The target is a methyltransferase domain protein from the Bacillus cereus group.

Target sequence: MPIARKKLEPLGVTVVEVTDDTVLPFQDEQFDLIVNQHESYAASEVNRILSPNGMFLTQQVGGLDCAELNEQFDTPLNSAFASWSLEAACNELQENGFTILEAKEELPFQRFYDIGAIVYYLKAIPWQISDFTVERYYEELYRIHEIILQKRYFDVKQHRFIIKAIHS

Starting minibinder sequence: MSEWAEELVEILAEALDSLTSLGKRLTPEFREALADVFREFVEKNKDASPFETANMQAVLRGKDEDGNPVTVLVVSKGSRR

Computed backbone of the complex, before any changes:
């Protein structure tokens, strides 16, 4: 998106578009810190571009994120990401020359107060239920709506983890 | 969402703590630039589908309080989704 480039470059920030995590357009040992929020990465490339003793900080969404929506709609989880977890990510980093300094995993609640919020969420997040339409899932939506009328909300668990790792 | 904003504040704090643990206390100007990157880069991209758009990455070059160069990469967008 060029909007970020237009606003950040006057501040002395270089914005780069990357389409392949396994071939990053950066030099060996270029960075003291890499901060990754909710984005894929190749651990070997992250290792390559970090300076010695540089740090990798990543905040990730795990494969169980909002899985209770899939349960309610009787739809499968995304099989490609179902096993993505703190343990999996830490093992991968350790295999690629990192030492784990801090690691934390949480399942915080996402609270929905009305069915319109759930419809909005599922339209905005199409990878959660890829064939979602109100018409296709009217009965499931109505059931959740009745739960909300009775309990005043509907909760699902998110899956979040954060890792701080150092380049060995 | 407000959840993303809270996560952005958390990751910024962890980033600054990490640099401090490396002995690299950023100048106030560099800290402000880092915060601006999180505000513009991450919040603006929260509405983009992570499956349809390329990863946007911001390279920040500056100095710590001792005058030594510090280079930071910020990667933010929907993850494997």
């Amino acid at each position: 998106m060029p909007i970020a480039r237009k606003k950040l470059e006057p501040l002395g920030v270089t914005v780069v578009e990357v389409t392949d995590d396994t071939v990053l357009p950066f030099q060996d040992e270029q960075f003291d810190l890499i901060v990754n929020q909710h984005e894929s990465y190749a651990a070997s490339e992250v290792n390559r571009i970090l300076s010695p003793n540089g740090m990798f900080l990543t905040q990730q969404v795990g494969g169980l994120d909002c899985a209770e929506l899939n349960e309610q709609f009787d739809t499968p989880l995304n099989s490609a990401f179902a096993s993505w977890s703190l343990e999996a990510a830490c093992n991968e980093l350790q295999e690629n020359g990192f030492t784990i300094l801090e690691a934390k995993e949480e399942l915080p609640f996402q609270r929905f107060y009305d069915i319109g919020a759930i419809v909005y969420y599922l339209k905005a997040i199409p990878w959660q239920i890829s064939d979602f339409t109100v018409e296709r899932y009217y009965e499931e939506l109505y059931r959740i709506h009745e739960i909300i009328l009775q309990k005043r909300y509907f909760d699902v668990k998110q899956h979040r983890f954060i890792i701080k790792a150092i380049h060995s | 969402m407000s959840e993303w904003a809270e996560e952005l504040v958390e990751i910024l704090a962890e980033a600054l703590d990490s640099l401090t643990s490396l002995g690299k206390r950023l100048t106030p100007e560099f800290r402000e630039a880092l915060a601006d990157v999180f505000r513009e880069f991450v919040e603006k991209n929260k509405d983009a589908s992570p499956f349809e758009t390329a990863n946007m990455q911001a390279v920040l070059r500056g100095k710590d309080e001792d005058g030594n160069p510090v280079t930071v990469l910020v990667v933010s967008k929907g993850s494997r989704r």

Every structure and outcome here is computed, and none has been confirmed by experiment.

## Variant 1: serine 18

Problem: Is the binder's S18→A variant predicted to bind less well than the baseline, the best design so far?

Solution: No, comparable binding is predicted, so the starting design stays. In the binder's first helix, S18 hydrogen-bonds to target K164. Alanine gives that up and touches target M55, suggesting that the bond is dispensable.

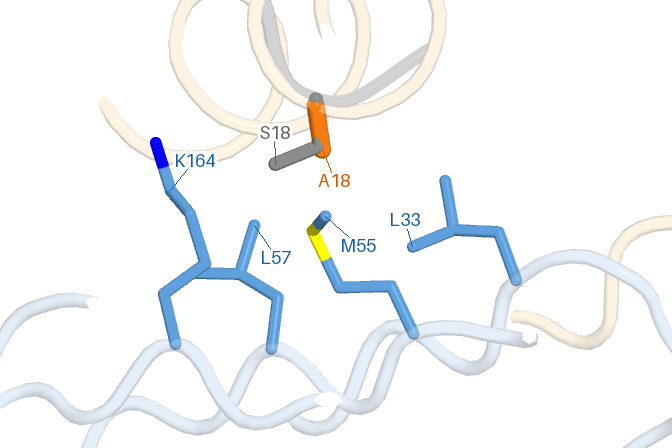
S18→A near target L33, M55, L57 and K164, with the old side chain gray, the new one orange and target residues blue. These views use one predicted model apiece and draw its polar contacts as dashes; the discussion ignores those that don't recur across predictions.

## Variant 2: positions 3, 71 and 80

Problem: If E3→R + T71→V + R80→A were built, would it beat the baseline?

Solution: Probably not; it is predicted to fall far short. The binder docks differently. T71, in its second strand, lay against target F31 and paired backbones with D32, whereas valine meets target V13 and pairs with T14. Loop residue 80 loses target F81, and helix residue 3 has no stable contact either way. No single replacement can be blamed.

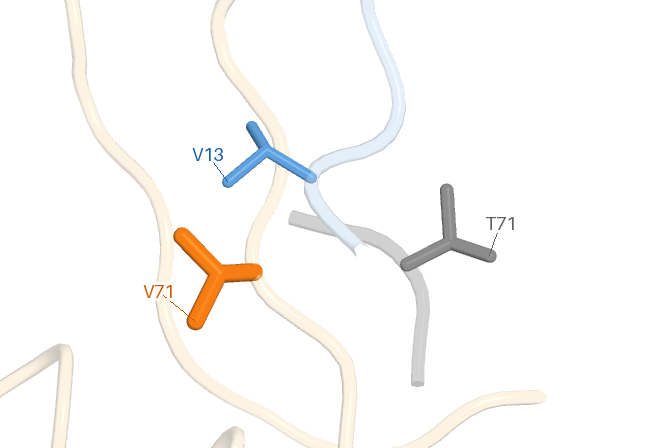
T71→V near target V13, with the old binder overlaid on the new pose.

## Variant 3: positions 18, 58 and 71

Problem: Does S18→R + A58→F + T71→N compromise predicted binding?

Solution: Yes, severely. Arginine trades the bond to target K164 for contact with M55. In the binder's first strand, phenylalanine rests on target V15, which alanine only grazed. Asparagine keeps threonine's contacts and adds a hydrogen bond to target Q30's backbone. Binder E7, however, loses its salt bridge to target R160. The added bulk may shift the first helix, though the cause is not isolated.

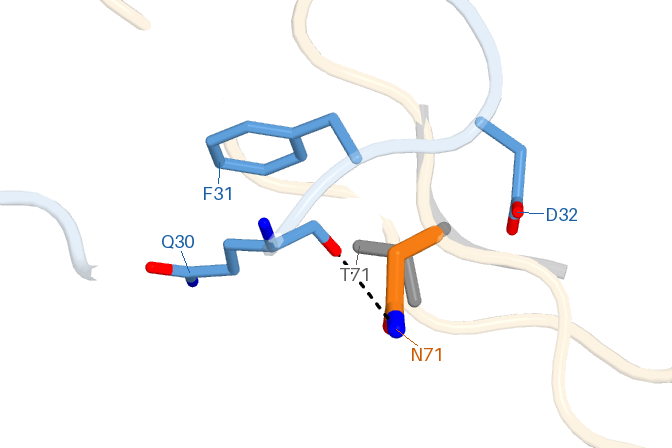
T71→N beside target Q30, F31 and D32.

## Variant 4: three loop positions

Problem: Does K24→N + P50→F + A54→Y strengthen or weaken the modelled complex?

Solution: It weakens it greatly. The original loop residues touch target D32, W127 and E17, respectively. The variant cannot be placed reliably on the target, so there are no trustworthy new contacts to explain the loss.

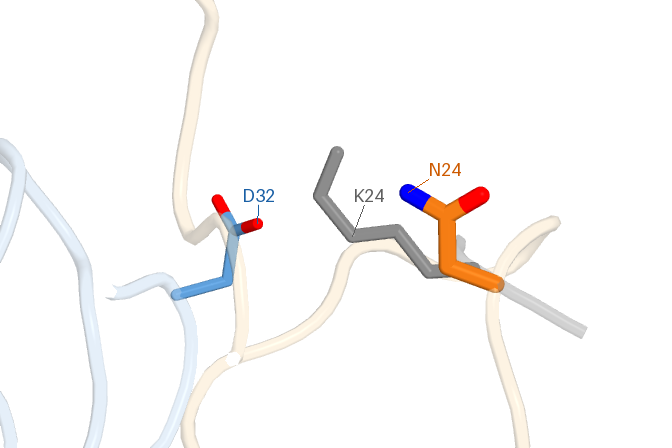
K24→N near target D32, with the variant overlaid on the earlier pose.

## Variant 5: positions 7, 40 and 80

Problem: Is E7→M + E40→T + R80→I expected to bind less well than the baseline?

Solution: No, similar binding is expected, and the baseline stays. Methionine lies against target H38 and Q59, while threonine, in the binder's second helix, touches target A4, K7 and L8. Both surrender salt bridges, but binder E3 and E43 take over the partners, target R160 and K7, perhaps compensating. Isoleucine exchanges contact with target F81 for a backbone hydrogen bond to R160.

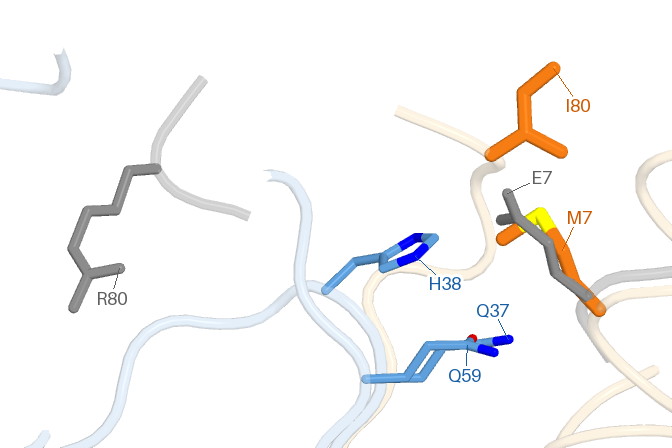
R80→I and E7→M near target Q37, H38 and Q59, with the old binder overlaid on the new pose.

## Variant 6: leucine 60

Problem: Assuming L60→F were built, would it outperform the baseline?

Solution: Probably not; weaker binding is predicted. Either side chain reaches from the first strand to target V13, but with phenylalanine, binder D36 and E40 lose target L11 and L8. The larger ring may push the binder's second helix away.

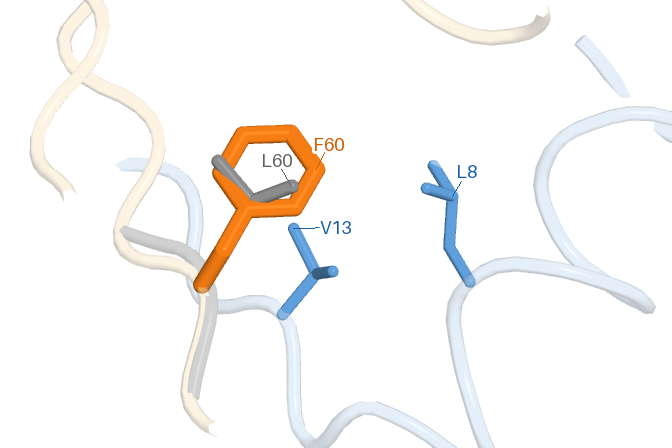
L60→F beside target L8 and V13.

## Variant 7: positions 51, 56 and 77

Problem: Does F51→V + M56→G + K77→E compromise binding in the prediction?

Solution: Yes, by a wide margin. Loop residue F51 touched target F81 and W127, while valine finds no lasting partner. Glycine loses methionine's contact with target E17 and may loosen the first strand. Glutamate, in the tail, keeps the backbone pairing with target Q37 and adds contact with H38. Lost packing is a plausible cause, though the effects cannot be separated.

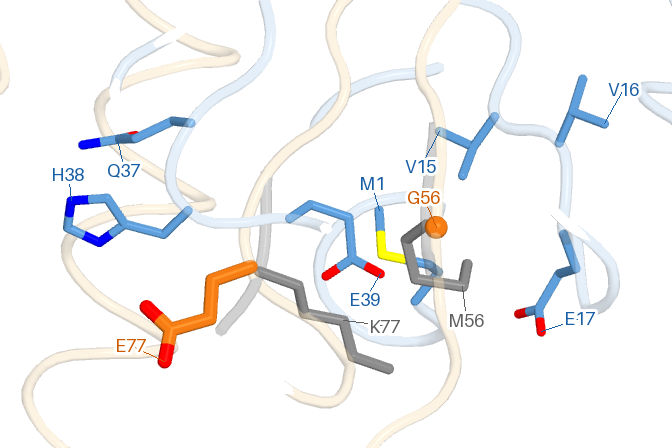
K77→E and M56→G near target V16, E17, Q37 and H38.

## Variant 8: positions 11, 66 and 73

Problem: Does I11→M + D66→N + L73→Y strengthen or weaken the predicted complex?

Solution: It strengthens it, and all three replacements enter the baseline. In the first helix, flexible methionine retains target V35 and L57 and also reaches T58 and Q59. In the second strand, tyrosine keeps leucine's contacts with target F26, F31 and I34 and its backbone pairing with L33 and V35. Loop residue 66 makes no stable contact before or after. Fuller packing at 11 or 73 could explain the gain, but neither is tested alone.

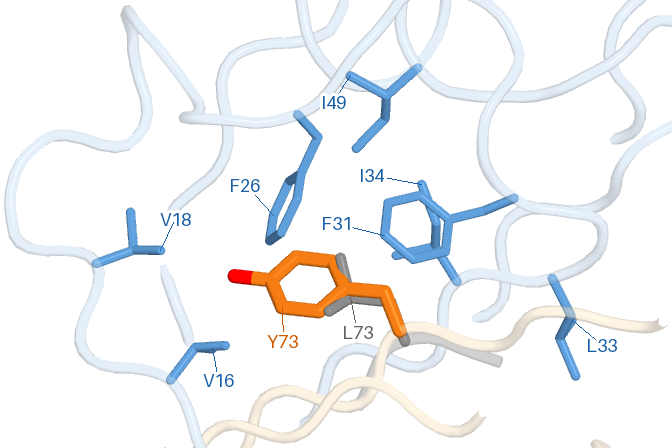
L73→Y among target V16, V18, F26, F31 and I34.

## Variant 9: arginine 80

Problem: Is R80→P predicted to bind less well than this baseline?

Solution: No; better binding is predicted, and proline is carried forward. Arginine, in the binder's tail, touches target W127 in the baseline. Proline settles against target H38 and R160 instead, although binder E7 loses its salt bridge to R160. The rigid ring may steady the tail, and removing a positive charge could ease the approach to R160.

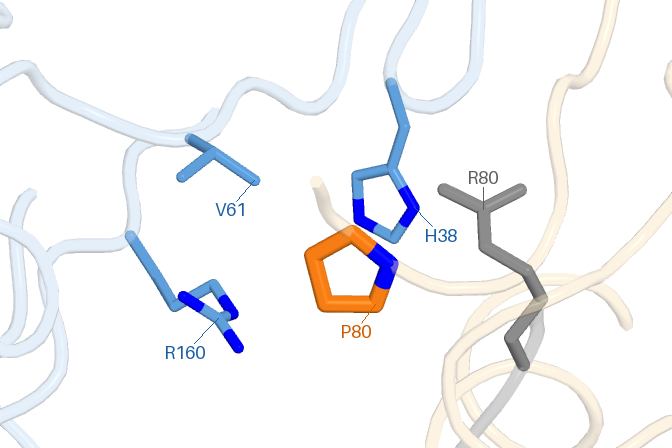
R80→P near target H38, V61 and R160, with the old binder overlaid on the new pose.

## Variant 10: positions 40, 51 and 76

Problem: If E40→M + F51→N + S76→N were made, would it beat the baseline?

Solution: Probably not; it is predicted to fall short. Methionine still touches target A4, K7 and L8 but cannot form a salt bridge. Binder F51 now nestles among target Y120, Y121, A124 and I125, and asparagine swaps that packing for a hydrogen bond to K123's backbone. In the second strand, residue 76 loses its hydrogen bond to target Q37. Any of these losses could contribute.

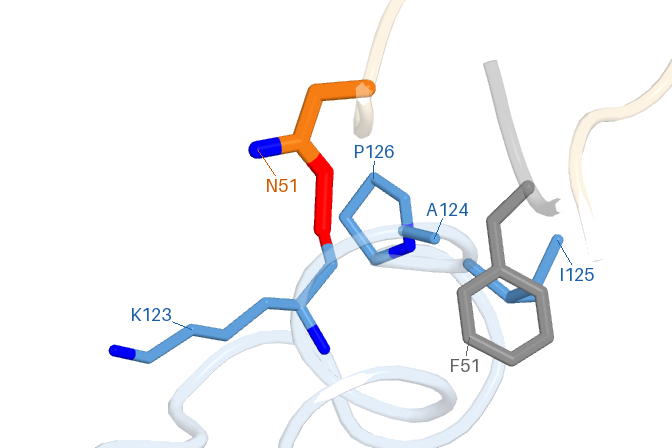
F51→N near target K123, A124 and I125, with the old binder overlaid on the new pose.

## Variant 11: positions 8, 22 and 73

Problem: Does L8→F + L22→M + Y73→F compromise computed binding?

Solution: Yes, it does. In the first helix, residue 8 still touches target Q37 and residue 22 still touches M55. Residue 73 loses its hydroxyl but keeps its partners. Binder E7 and V75 lose target Q59 and N36, yet the contacts do not reveal which replacement is responsible.

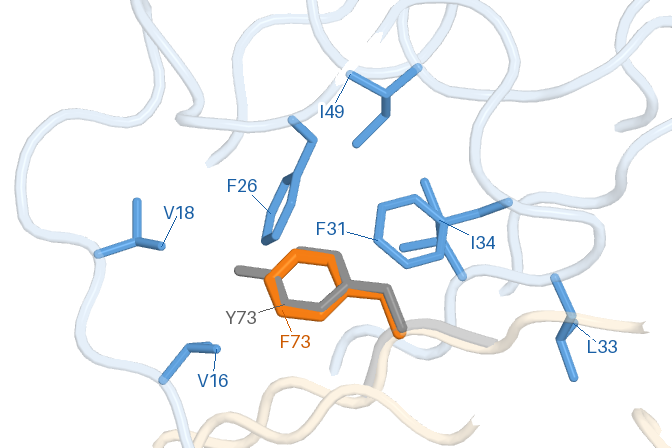
Y73→F among target F26, F31 and I34.

## Variant 12: valine 72

Problem: Does V72→Y strengthen or weaken the modelled complex?

Solution: It is predicted to weaken it sharply. Tyrosine, like valine, reaches from the second strand to target L33. However, binder E14 loses target L57 and its salt bridge to K164, and binder V37 loses target V13. The ring is probably too large here and displaces both of the binder's helices.

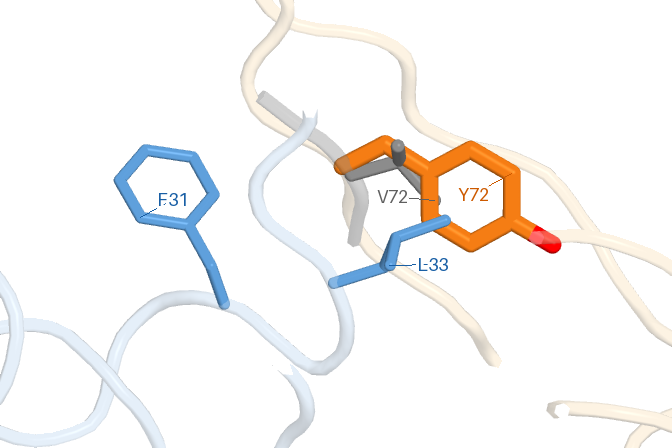
V72→Y beside target F31 and L33.

## Variant 13: positions 18, 19 and 22

Problem: Is S18→A + L19→M + L22→F expected to bind less well than the baseline?

Solution: Yes, weaker binding is expected. Along the first helix, alanine again trades target K164 for M55, methionine keeps target L33, and phenylalanine moves from target M55 to N53 and I166. Binder K24 also loses target D32. Since S18→A alone was neutral earlier, suspicion falls on the other two replacements.

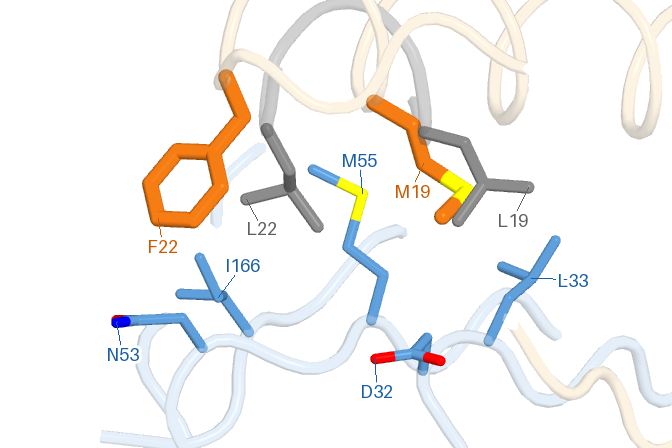
L22→F and L19→M near target L33, N53, M55 and I166.

## Variant 14: tyrosine 73

Problem: Assuming Y73→E were built, would it improve on the baseline?

Solution: Probably not; the predicted shortfall is large. Glutamate preserves the strand pairing and still touches target F26, F31 and I34. That puts a charge among hydrophobic side chains, where shedding its surrounding water is probably costly. Keeping the same neighbours does not mean suiting them.

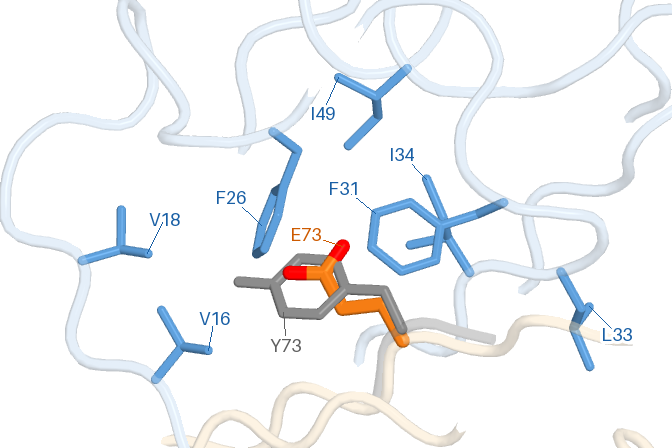
Y73→E among target F26, F31 and I34.

## Variant 15: serine 18 again

Problem: Does S18→W compromise predicted binding?

Solution: No, it roughly matches the baseline, which is retained. Tryptophan gives up serine's hydrogen bond and spreads over target M55, L101, K164 and I166. Meanwhile binder L19, L22 and K24 lose target L33, M55 and D32, so gains and losses may cancel.

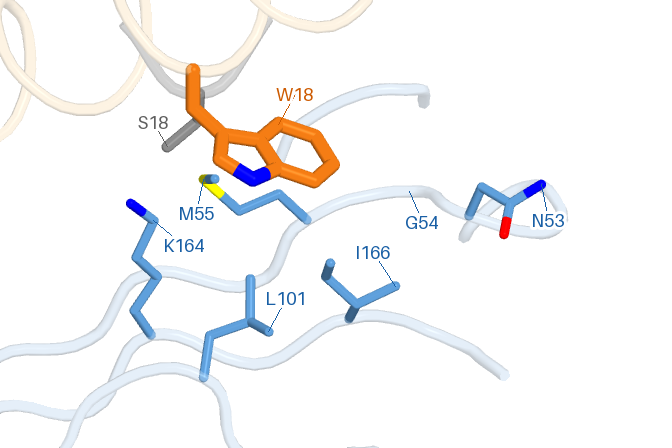
S18→W beside target M55, L101, K164 and I166.

## Variant 16: positions 4, 60 and 73

Problem: Does W4→Y + L60→K + Y73→D strengthen or weaken the modelled complex?

Solution: It weakens it greatly. Residue 4, early in the first helix, loses its backbone hydrogen bond to target Q37. Lysine keeps target V13 and adds a hydrogen bond to L11's backbone. Aspartate loses target F26 and places a charge against F31 and I34. The result with Y73→E makes that charge a likely contributor, though it is not isolated here.

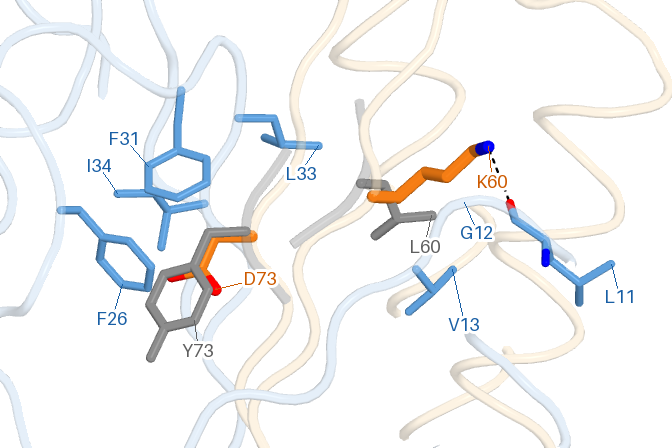
Y73→D and L60→K near target L11, V13, F26, F31 and I34.

## Variant 17: leucine 8

Problem: Is L8→M predicted to bind less well than the baseline?

Solution: Yes, weaker binding is predicted. Methionine touches target Q37 as leucine does, but binder M11, a helical turn away, loses target V35 and Q37. Leucine's branched shape may help seat the helix, which would also fit the decline in the variant containing L8→F.

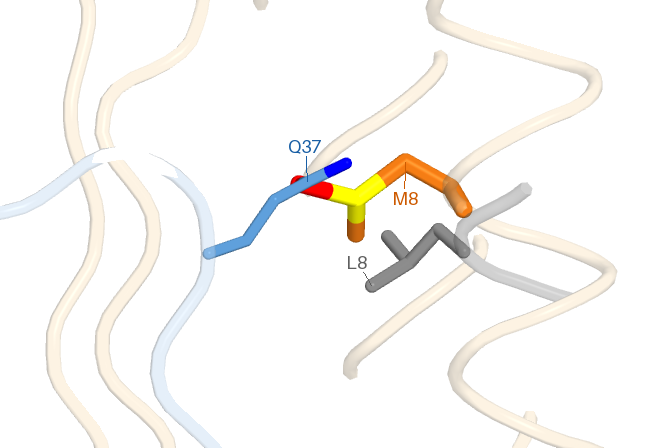
L8→M beside target Q37.

## What the target wants

The best design is variant 9, carrying I11→M + D66→N + L73→Y + R80→P. It is predicted to bind far better than the starting design, with a confidently modelled interface.

Final sequence: MSEWAEELVEMLAEALDSLTSLGKRLTPEFREALADVFREFVEKNKDASPFETANMQAVLRGKDENGNPVTVYVVSKGSPR

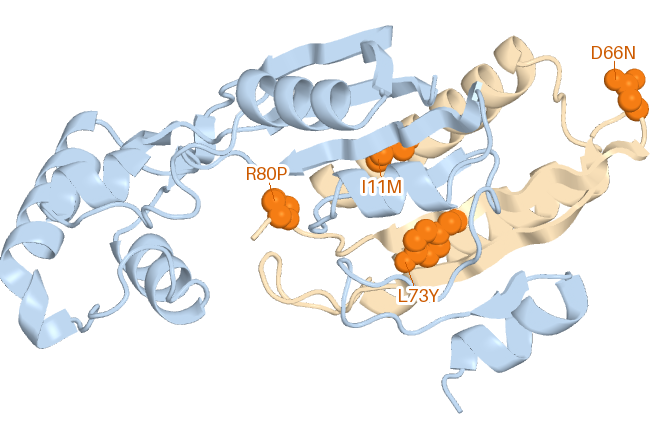
The final complex, with the target pale blue, the binder pale orange and the side chains that differ from the start as orange spheres.

The predictions favor a binder whose strands pair backbones with the target: Q57 and V59 with target V16 and T14, and T71, Y73 and V75 with the target stretch from D32 to Q37. Position 73 calls for a large, uncharged side chain against target F26, F31 and I34, with tyrosine in the best design. Beside it, compact valine is preferred at 72.

In the first helix, the predictions favor leucine at 8 and, as part of a joint change, methionine at 11 reaching across target V35, L57 and Q59. The best design also keeps leucines at 19 and 22, a salt bridge from E14 to target K164, and aromatic F51 against target Y120 and Y121. Proline is favored at 80, beside target H38 and R160, while position 18 tolerates serine, alanine or tryptophan.

The changes to avoid, by these predictions, are a negative charge at 73, aromatic bulk at 60 or 72 and methionine at 8. Smaller side chains at 51 are also suspect, though they appear only in combination with other replacements.